Substitutions in a minibinder against a Burkholderia fimbrial-type adhesion domain

The starting design is an 86-residue minibinder that rests a strand, a loop and a helix against a fimbrial-type adhesion domain-containing protein from Burkholderia.

Target sequence: MIALGMCATHAFADTTAGDGTLTFKGSVNAQTCQVSDADKTKTVTLPTVQAQTLNAAGDTSGQQYFAIHVTGCDHGADAAKKVATSFSSQYFDPNTGTLTSTSAGAQNVNVQLLNGDYSVIKVGDGSSSTPIAIDDGGSATMPFYAQYYATGAAGKGDVNANATFTLTYQ

Starting binder: MKELSRKRVTDEDGKEMEVIVRENKNGEYLPNFEDLTSSPIKLSSEEYDLLMGHPEIVLKKLKEYPDEITLEELRKVIEKLKKELQ

Modelled complex:
């Protein structure tokens, strides 16, 4: 079966129709904030809590403030205006985004990270923390909390967790 | 979460922020800062950490002030906080 005369119509349609346009949008950011030396290696000590405050999955206790301070940010007209942190860890629970303990201590207790407005930071999903405005002097303080997060009735013992971080800009 | 205090802070350049203290379900006081202008008020790392690290004292001191305060007044609260911690 041969499509008579329709081949030219199909060729004409193929040569003029069906083409698409892709637009690639992006930017190269000149921002180069520096993490303050004190925050490059930081230990955050959570308060000791009683296991009864962590009695069921989803319970939280022991909120502890910490910050990452940055200086030396560009603050000209074309520079990024806000900075945030992306947290990573080899040891995290992907269902909750919480850091798992690296010690053989307390059972059923992870460490949860929060933004300064108490919204949850999920480790492992690639997201950044709440952005913080860079001041006129090229500095910012990114506030956070850490807290215990129960995955079940907590056992006794130590809880130790680790994260690394990188800065992100907006 | 229960909001216990909200103070609007204005500096000499007209930059504004809010200092907010809330209480969570465990009875812990939690401060927060919200910028109201695109250019933030400049606080030192020390000033920020003092306010964020001592919410009960901050709440107590800020209750002595009206809802709208200057940055200079906020810094007086920080000075009182420093002295109380010594």
């Amino acid at each position: 079966m041969i499509a008579l005369g329709m081949c030219a119509t199909h060729a004409f349609a193929d040569t003029t129709a069906g083409d698409g346009t892709l637009t690639f949008k992006g930017s190269v950011n000149a921002q180069t904030c520096q993490v303050s030396d004190a925050d490059k290696t930081k230990t955050v000590t959570l308060p000791t809590v009683q296991a009864q405050t962590l009695n069921a999955a989803g319970d939280t206790s022991g909120q502890q403030y910490f910050a990452i301070h940055v200086t030396g940010c560009d603050h000209g007209a074309d520079a990024a205006k806000k900075v945030a942190t992306s947290f990573s860890s080899q040891y995290f629970d992907p269902n909750t985004g919480t850091l798992t303990s690296t010690s053989a201590g307390a059972q059923n207790v992870n460490v949860q990270l929060l933004n300064g407005d108490y919204s949850v930071i999920k480790v492992g999903d690639g997201s950044s923390s709440t952005p913080i405005a860079i001041d006129d002097g090229g500095s910012a303080t990114m506030p956070f909390y850490a807290q215990y997060y129960a995955t079940g009735a907590a056992g006794k013992g130590d809880v130790n967790a680790n994260a690394t971080f990188t800065l992100t800009y907006q | 979460m229960k909001e216990l205090s909200r103070k609007r802070v204005t500096d000499e350049d007209g930059k504004e922020m809010e200092v907010i203290v809330r209480e969570n379900k465990n009875g812990e006081y939690l401060p927060n800062f919200e910028d109201l202008t695109s250019s933030p008020i400049k606080l030192s790392s020390e000033e920020y950490d003092l306010l964020m690290g001592h919410p009960e004292i901050v709440l107590k001191k800020l209750k002595e002030y009206p809802d709208e305060i200057t940055l200079e007044e906020l810094r007086k609260v920080i000075e009182k906080l420093k002295k109380e911690l010594q």

On the binder's third strand, Leu30 lies against target Gln63, Tyr118 and Tyr145. The loop sets Pro40 on target Ala133 through Asp135, and the first helix brings Asp49 and Met52 to target Tyr65. All structures and outcomes here are computed, with no experiment behind them. Each round alters the binder's parent sequence, meaning the best design so far.

Q: With leucine in place of Pro31 and arginine in place of Asn32, is this a poorer binder?

A: No, it is predicted to be better, and both are kept. On the third strand, the backbone at 31 hydrogen-bonds to target Tyr145 instead of Tyr118, while Arg32 keeps target Asp117 and adds Tyr118. Removing proline frees a backbone NH, which may aid strand pairing, but either substitution could be responsible.

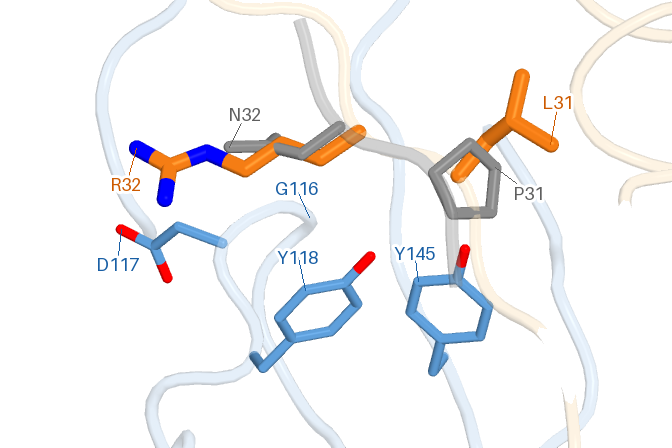
Leucine in place of Pro31 and arginine in place of Asn32, with old side chains gray, new ones orange, and target residues, including Asp117, Tyr118 and Tyr145, blue. Only one of the repeated predictions is pictured each time, with dashes for its possible hydrogen bonds; the text goes by what most predictions agree on, which may be fewer bonds.

Q: Say we put methionine in place of Phe33. Gain, loss or no real change?

A: A predicted gain, so Met33 stays. Neither side chain at this third-strand position touches the target consistently, leaving the gain unexplained.

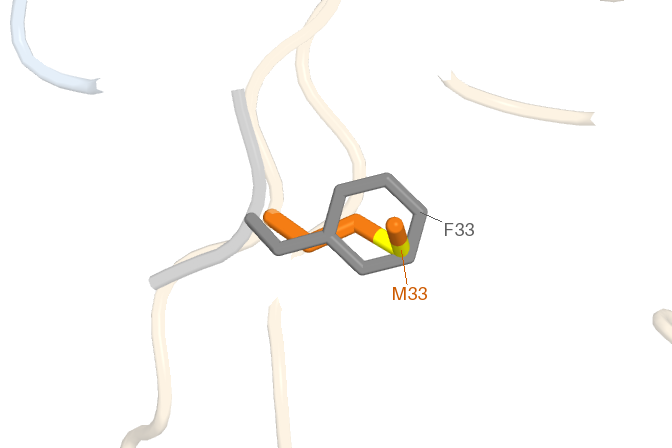
Methionine in place of Phe33, with no target residue near enough to draw.

Q: With lysine in place of Glu28, methionine in place of Leu30 and tyrosine in place of Met52, is the complex more or less stable?

A: More stable, as modelled, and all three carry forward. Position 28 moves its hydrogen bond from the backbone of target Gly62 to that of Gln63, and Met30 gains a backbone bond to target Tyr118. Tyr52 covers target Pro143 as well as Tyr65, while binder Tyr48 leaves that proline. The credit cannot be divided here.

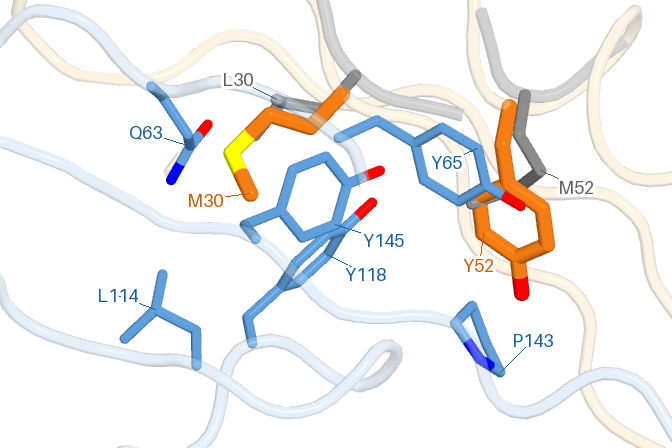
Methionine in place of Leu30 and tyrosine in place of Met52, with target Gln63, Tyr65, Tyr118, Pro143 and Tyr145.

Q: Do tyrosine in place of Arg22, serine in place of Lys28 and tyrosine in place of Leu43 improve affinity?

A: No, predicted affinity is far poorer. In the parent sequence, these positions meet target Tyr118, Gln63 and, marginally, Asp135, respectively. The variant cannot be placed reliably, so the cause is unclear.

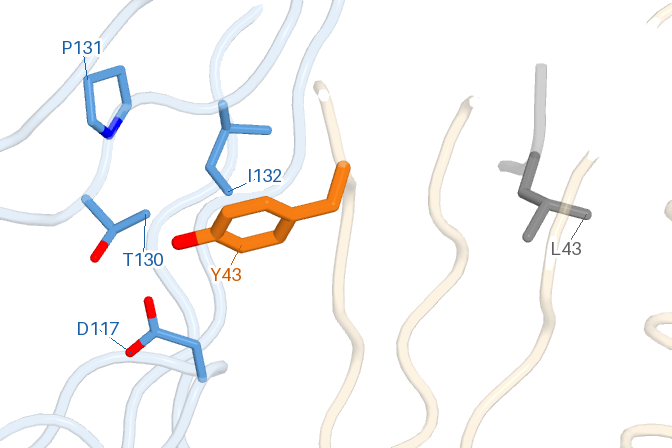
Tyrosine in place of Leu43, overlaid on the earlier pose near target Asp117, Thr130, Pro131 and Ile132.

Q: My budget covers only improvements. Does aspartate in place of Ser39, with asparagine in place of Asp49, qualify?

A: It doesn't; predicted binding drops sharply, with no dependable binding geometry. In the parent sequence, Ser39 hydrogen-bonds to target Asp136, and Asp49 to target Tyr65 and His69. A new acid might repel target Asp136, and a neutral amide might weaken the helix's hydrogen bonds to the target.

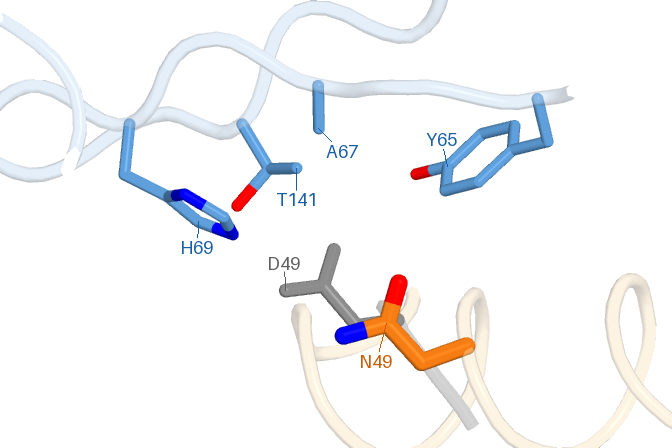
Asparagine in place of Asp49, near target Tyr65 and His69.

Q: Could you say whether phenylalanine in place of Arg22 is favorable?

A: It is predicted to be neutral, so the parent sequence stands. Either side chain reaches from the second strand to target Tyr118, though binder Met30 loses its backbone bond to that residue.

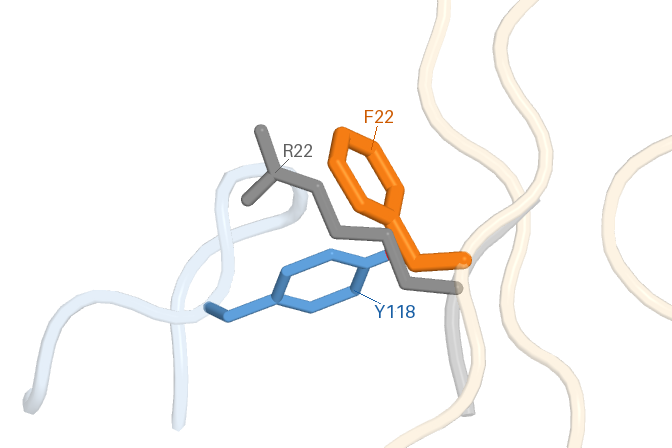
Phenylalanine in place of Arg22, beside target Tyr118.

Q: Do glycine in place of Met17, phenylalanine in place of Arg22 and isoleucine in place of Tyr48 make a poorer binder?

A: No, a better one by prediction, and all three are adopted. Position 17 has no lasting target contact, 22 stays on target Tyr118, and 48 on target Thr141. Binder Met30 loses its backbone bond and Ser45 slips from target His69, so contacts do not explain the gain. Phe22 alone is neutral, which points to the other substitutions or the combination.

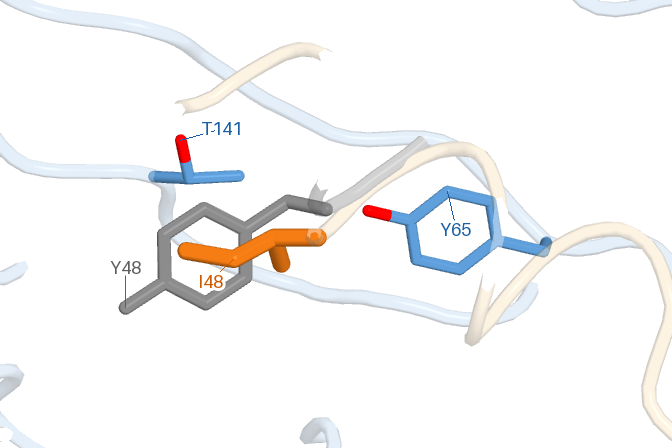
Isoleucine in place of Tyr48, near target Tyr65 and Thr141.

Q: Say we put leucine in place of Asn24 and aspartate in place of Met30. Gain, loss or neither?

A: A large predicted loss. Position 24 still only grazes target Gln63, while Asp30 gives that residue up. Binder Asn26 loses its bond to target Thr60, and Asp49 its packing against target His69. A short, charged side chain probably sits badly against target Tyr118 and Tyr145, though Leu24 may contribute.

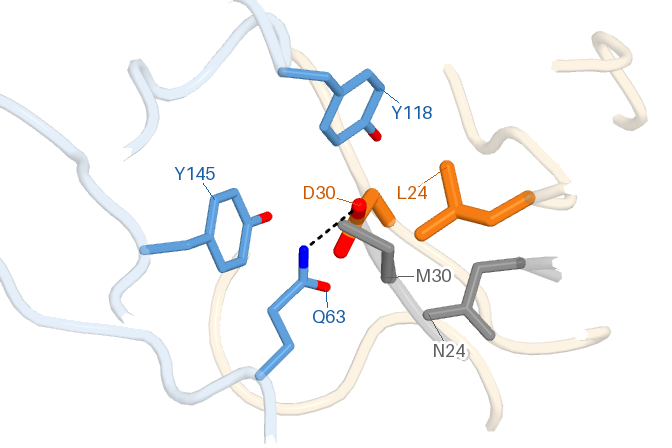
Leucine in place of Asn24 and aspartate in place of Met30, with target Gln63, Tyr118 and Tyr145.

Q: Would isoleucine in place of Met30, asparagine in place of Arg32 and lysine in place of Tyr52 make the complex more or less stable?

A: Far less stable, the prediction says, and how the variant sits is uncertain. All three original residues lie against target tyrosines, so strand and helix packing may suffer together.

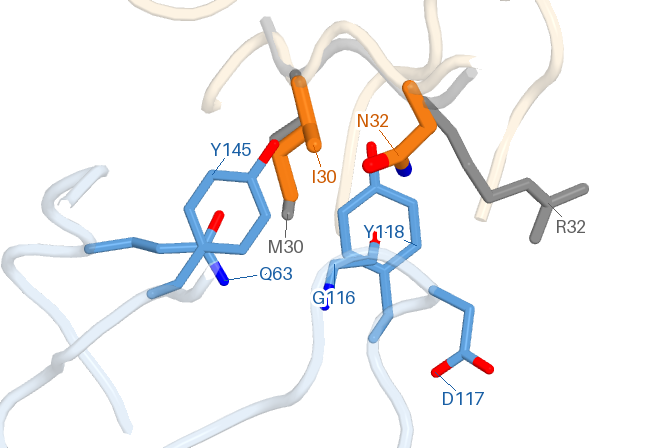
Isoleucine in place of Met30 and asparagine in place of Arg32, overlaid on the earlier pose near target Asp117, Tyr118 and Tyr145.

Q: Do threonine in place of Asn24, glutamate in place of Lys28 and arginine in place of Tyr52 give better affinity?

A: No, computed affinity is much poorer. Glu28 hydrogen-bonds to target Gly62, and Arg52 to target Gly116 and Tyr145, while Thr24 loses a faint touch on target Gln63. Elsewhere, binder Met1 leaves target Tyr118, Met30 leaves target Tyr145, and Lys15 loses its salt bridge to target Asp136. These losses may outweigh the new bonds.

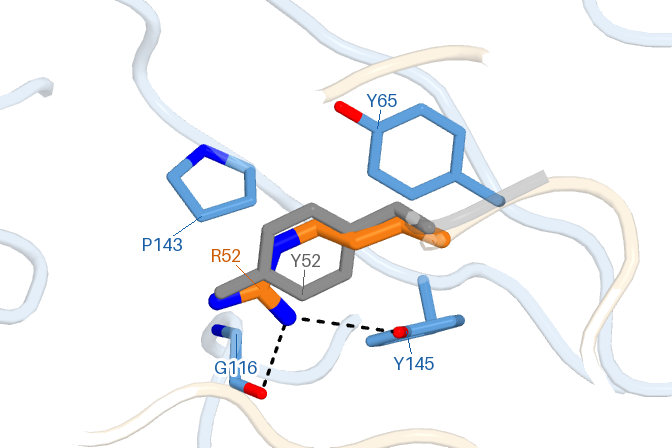
Arginine in place of Tyr52, with target Tyr65, Gly116, Pro143 and Tyr145.

Q: If only improvements count, does a variant with isoleucine in place of Met30, glutamate in place of Asp35 and aspartate in place of Ser45 qualify?

A: It doesn't; predicted binding goes down. Glu35 firms up a marginal contact with target Ala133, as does Asp45 with target His69 and Thr141, but Ile30 loses target Gln63. Branched isoleucine may lack methionine's reach, though this round does not isolate it.

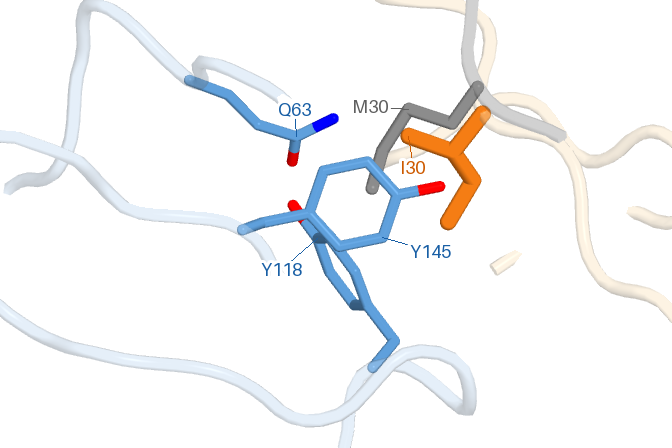
Isoleucine in place of Met30, with target Gln63, Tyr118 and Tyr145.

Q: May I ask whether alanine in place of Pro40 is favorable?

A: No, it is predicted to be strongly unfavorable. Proline rests on target Ala133 and Asp135, whereas alanine holds neither, and binder Asp49 loses packing against target His69. The ring probably both supplies contact surface and shapes the loop.

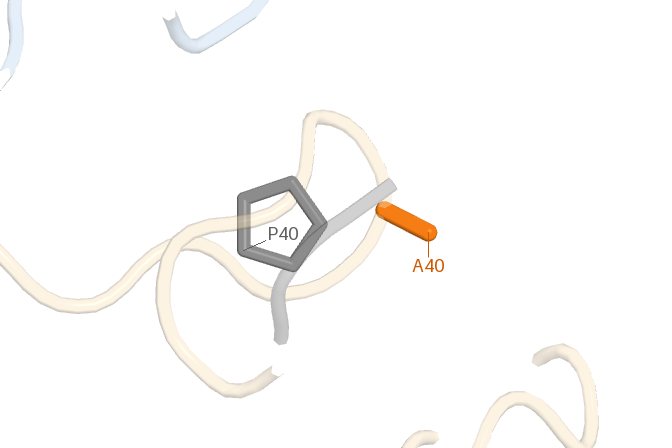
Alanine in place of Pro40, with the old binder overlaid on the new pose and no target residue near enough to draw.

Q: Is the binder poorer with glutamate in place of Met1, leucine in place of Pro40 and leucine in place of Ser45?

A: Yes, far poorer as modelled. Glu1 stays on target Tyr118, Leu45 settles against target His69 and Thr141, and binder Ile41 and Tyr52 gain contacts. However, Leu40 disengages, the Lys15 salt bridge breaks, and Met30 leaves target Tyr118. Losing proline is again a plausible cause.

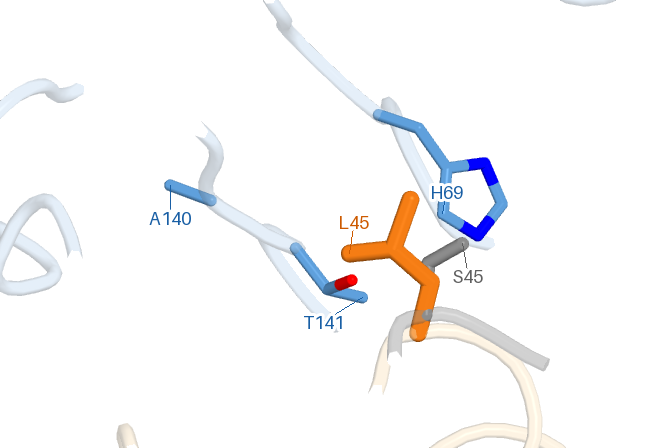
Leucine in place of Ser45, near target His69, Ala140 and Thr141.

Q: Say we put methionine back in place of Tyr52. Gain, loss or no real change?

A: A large predicted loss. Methionine keeps target Tyr65 and Pro143 and even adds Tyr145, so the contacts alone do not explain it. A flat aromatic ring may fit those tyrosine and proline rings better than a flexible chain does.

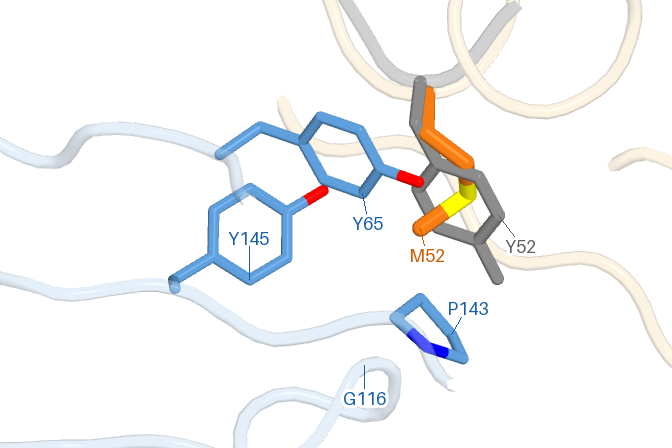
Methionine in place of Tyr52, with target Tyr65, Pro143 and Tyr145.

Q: With threonine in place of Arg32 and phenylalanine in place of Tyr52, is the complex more or less stable?

A: It is expected to be less stable. Thr32 trades packing against target Asp117 and Tyr118 for a hydrogen bond to the backbone of target Gly116. Phe52 keeps target Tyr65 and Pro143 and adds Gly116. The cost could lie in losing arginine's length and charge, tyrosine's hydroxyl, or both.

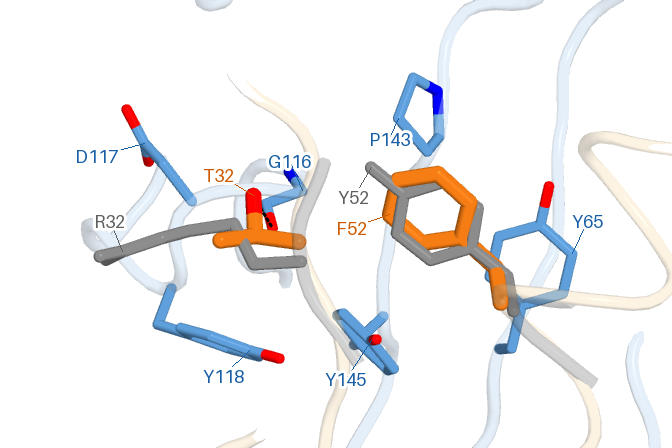
Threonine in place of Arg32 and phenylalanine in place of Tyr52, with target Tyr65, Gly116, Asp117, Tyr118 and Pro143.

Q: Do glutamine in place of Lys28 and glutamate in place of Asp49 improve affinity?

A: No, predicted affinity is far poorer. Position 28 only brushes the target either way. Glu49 keeps target His69 but loses both hydrogen bonding and packing with target Tyr65, suggesting that the longer acid cannot bridge the pair.

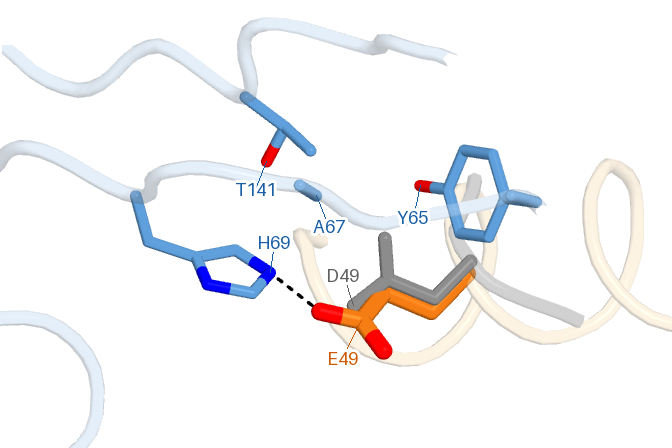
Glutamate in place of Asp49, near target Tyr65 and His69.

The best design is the one from round seven, with a confidently modelled interface and far better predicted binding than the start. It carries Gly17, Phe22, Lys28, Met30, Leu31, Arg32, Met33, Ile48 and Tyr52.

Final binder: MKELSRKRVTDEDGKEGEVIVFENKNGKYMLRMEDLTSSPIKLSSEEIDLLYGHPEIVLKKLKEYPDEITLEELRKVIEKLKKELQ

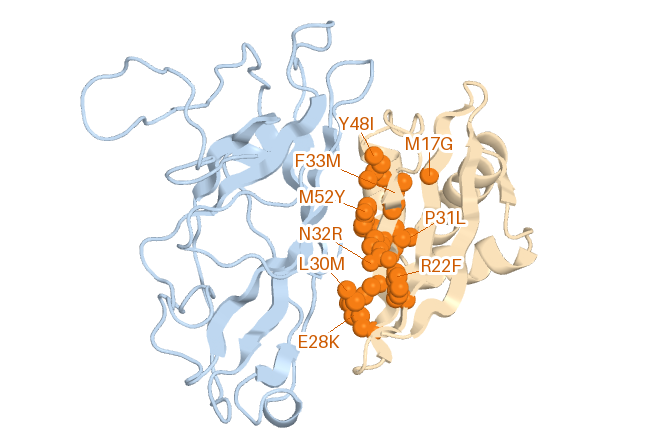
The final complex, with the target pale blue, the binder pale orange, and side chains that differ from the start as orange spheres.

Against this target, the predictions favor a binder strand that hydrogen-bonds through the Leu31 backbone to target Tyr118 and Tyr145. Long side chains flank it: nonpolar Met30 reaching target Gln63, and positive Arg32 beside target Asp117. Single substitutions give the clearest support to a rigid proline at 40 and to tyrosine at 52, against target Tyr65 and Pro143. Combined substitutions also suggest a short acid at 49 to bridge target Tyr65 and His69.

The predictions disfavor replacing Pro40 or putting a flexible chain at 52, and, less certainly, shortening 30 or 32 or altering Asp49. Extra contacts elsewhere do not rescue the predicted binding of variants that give up these residues.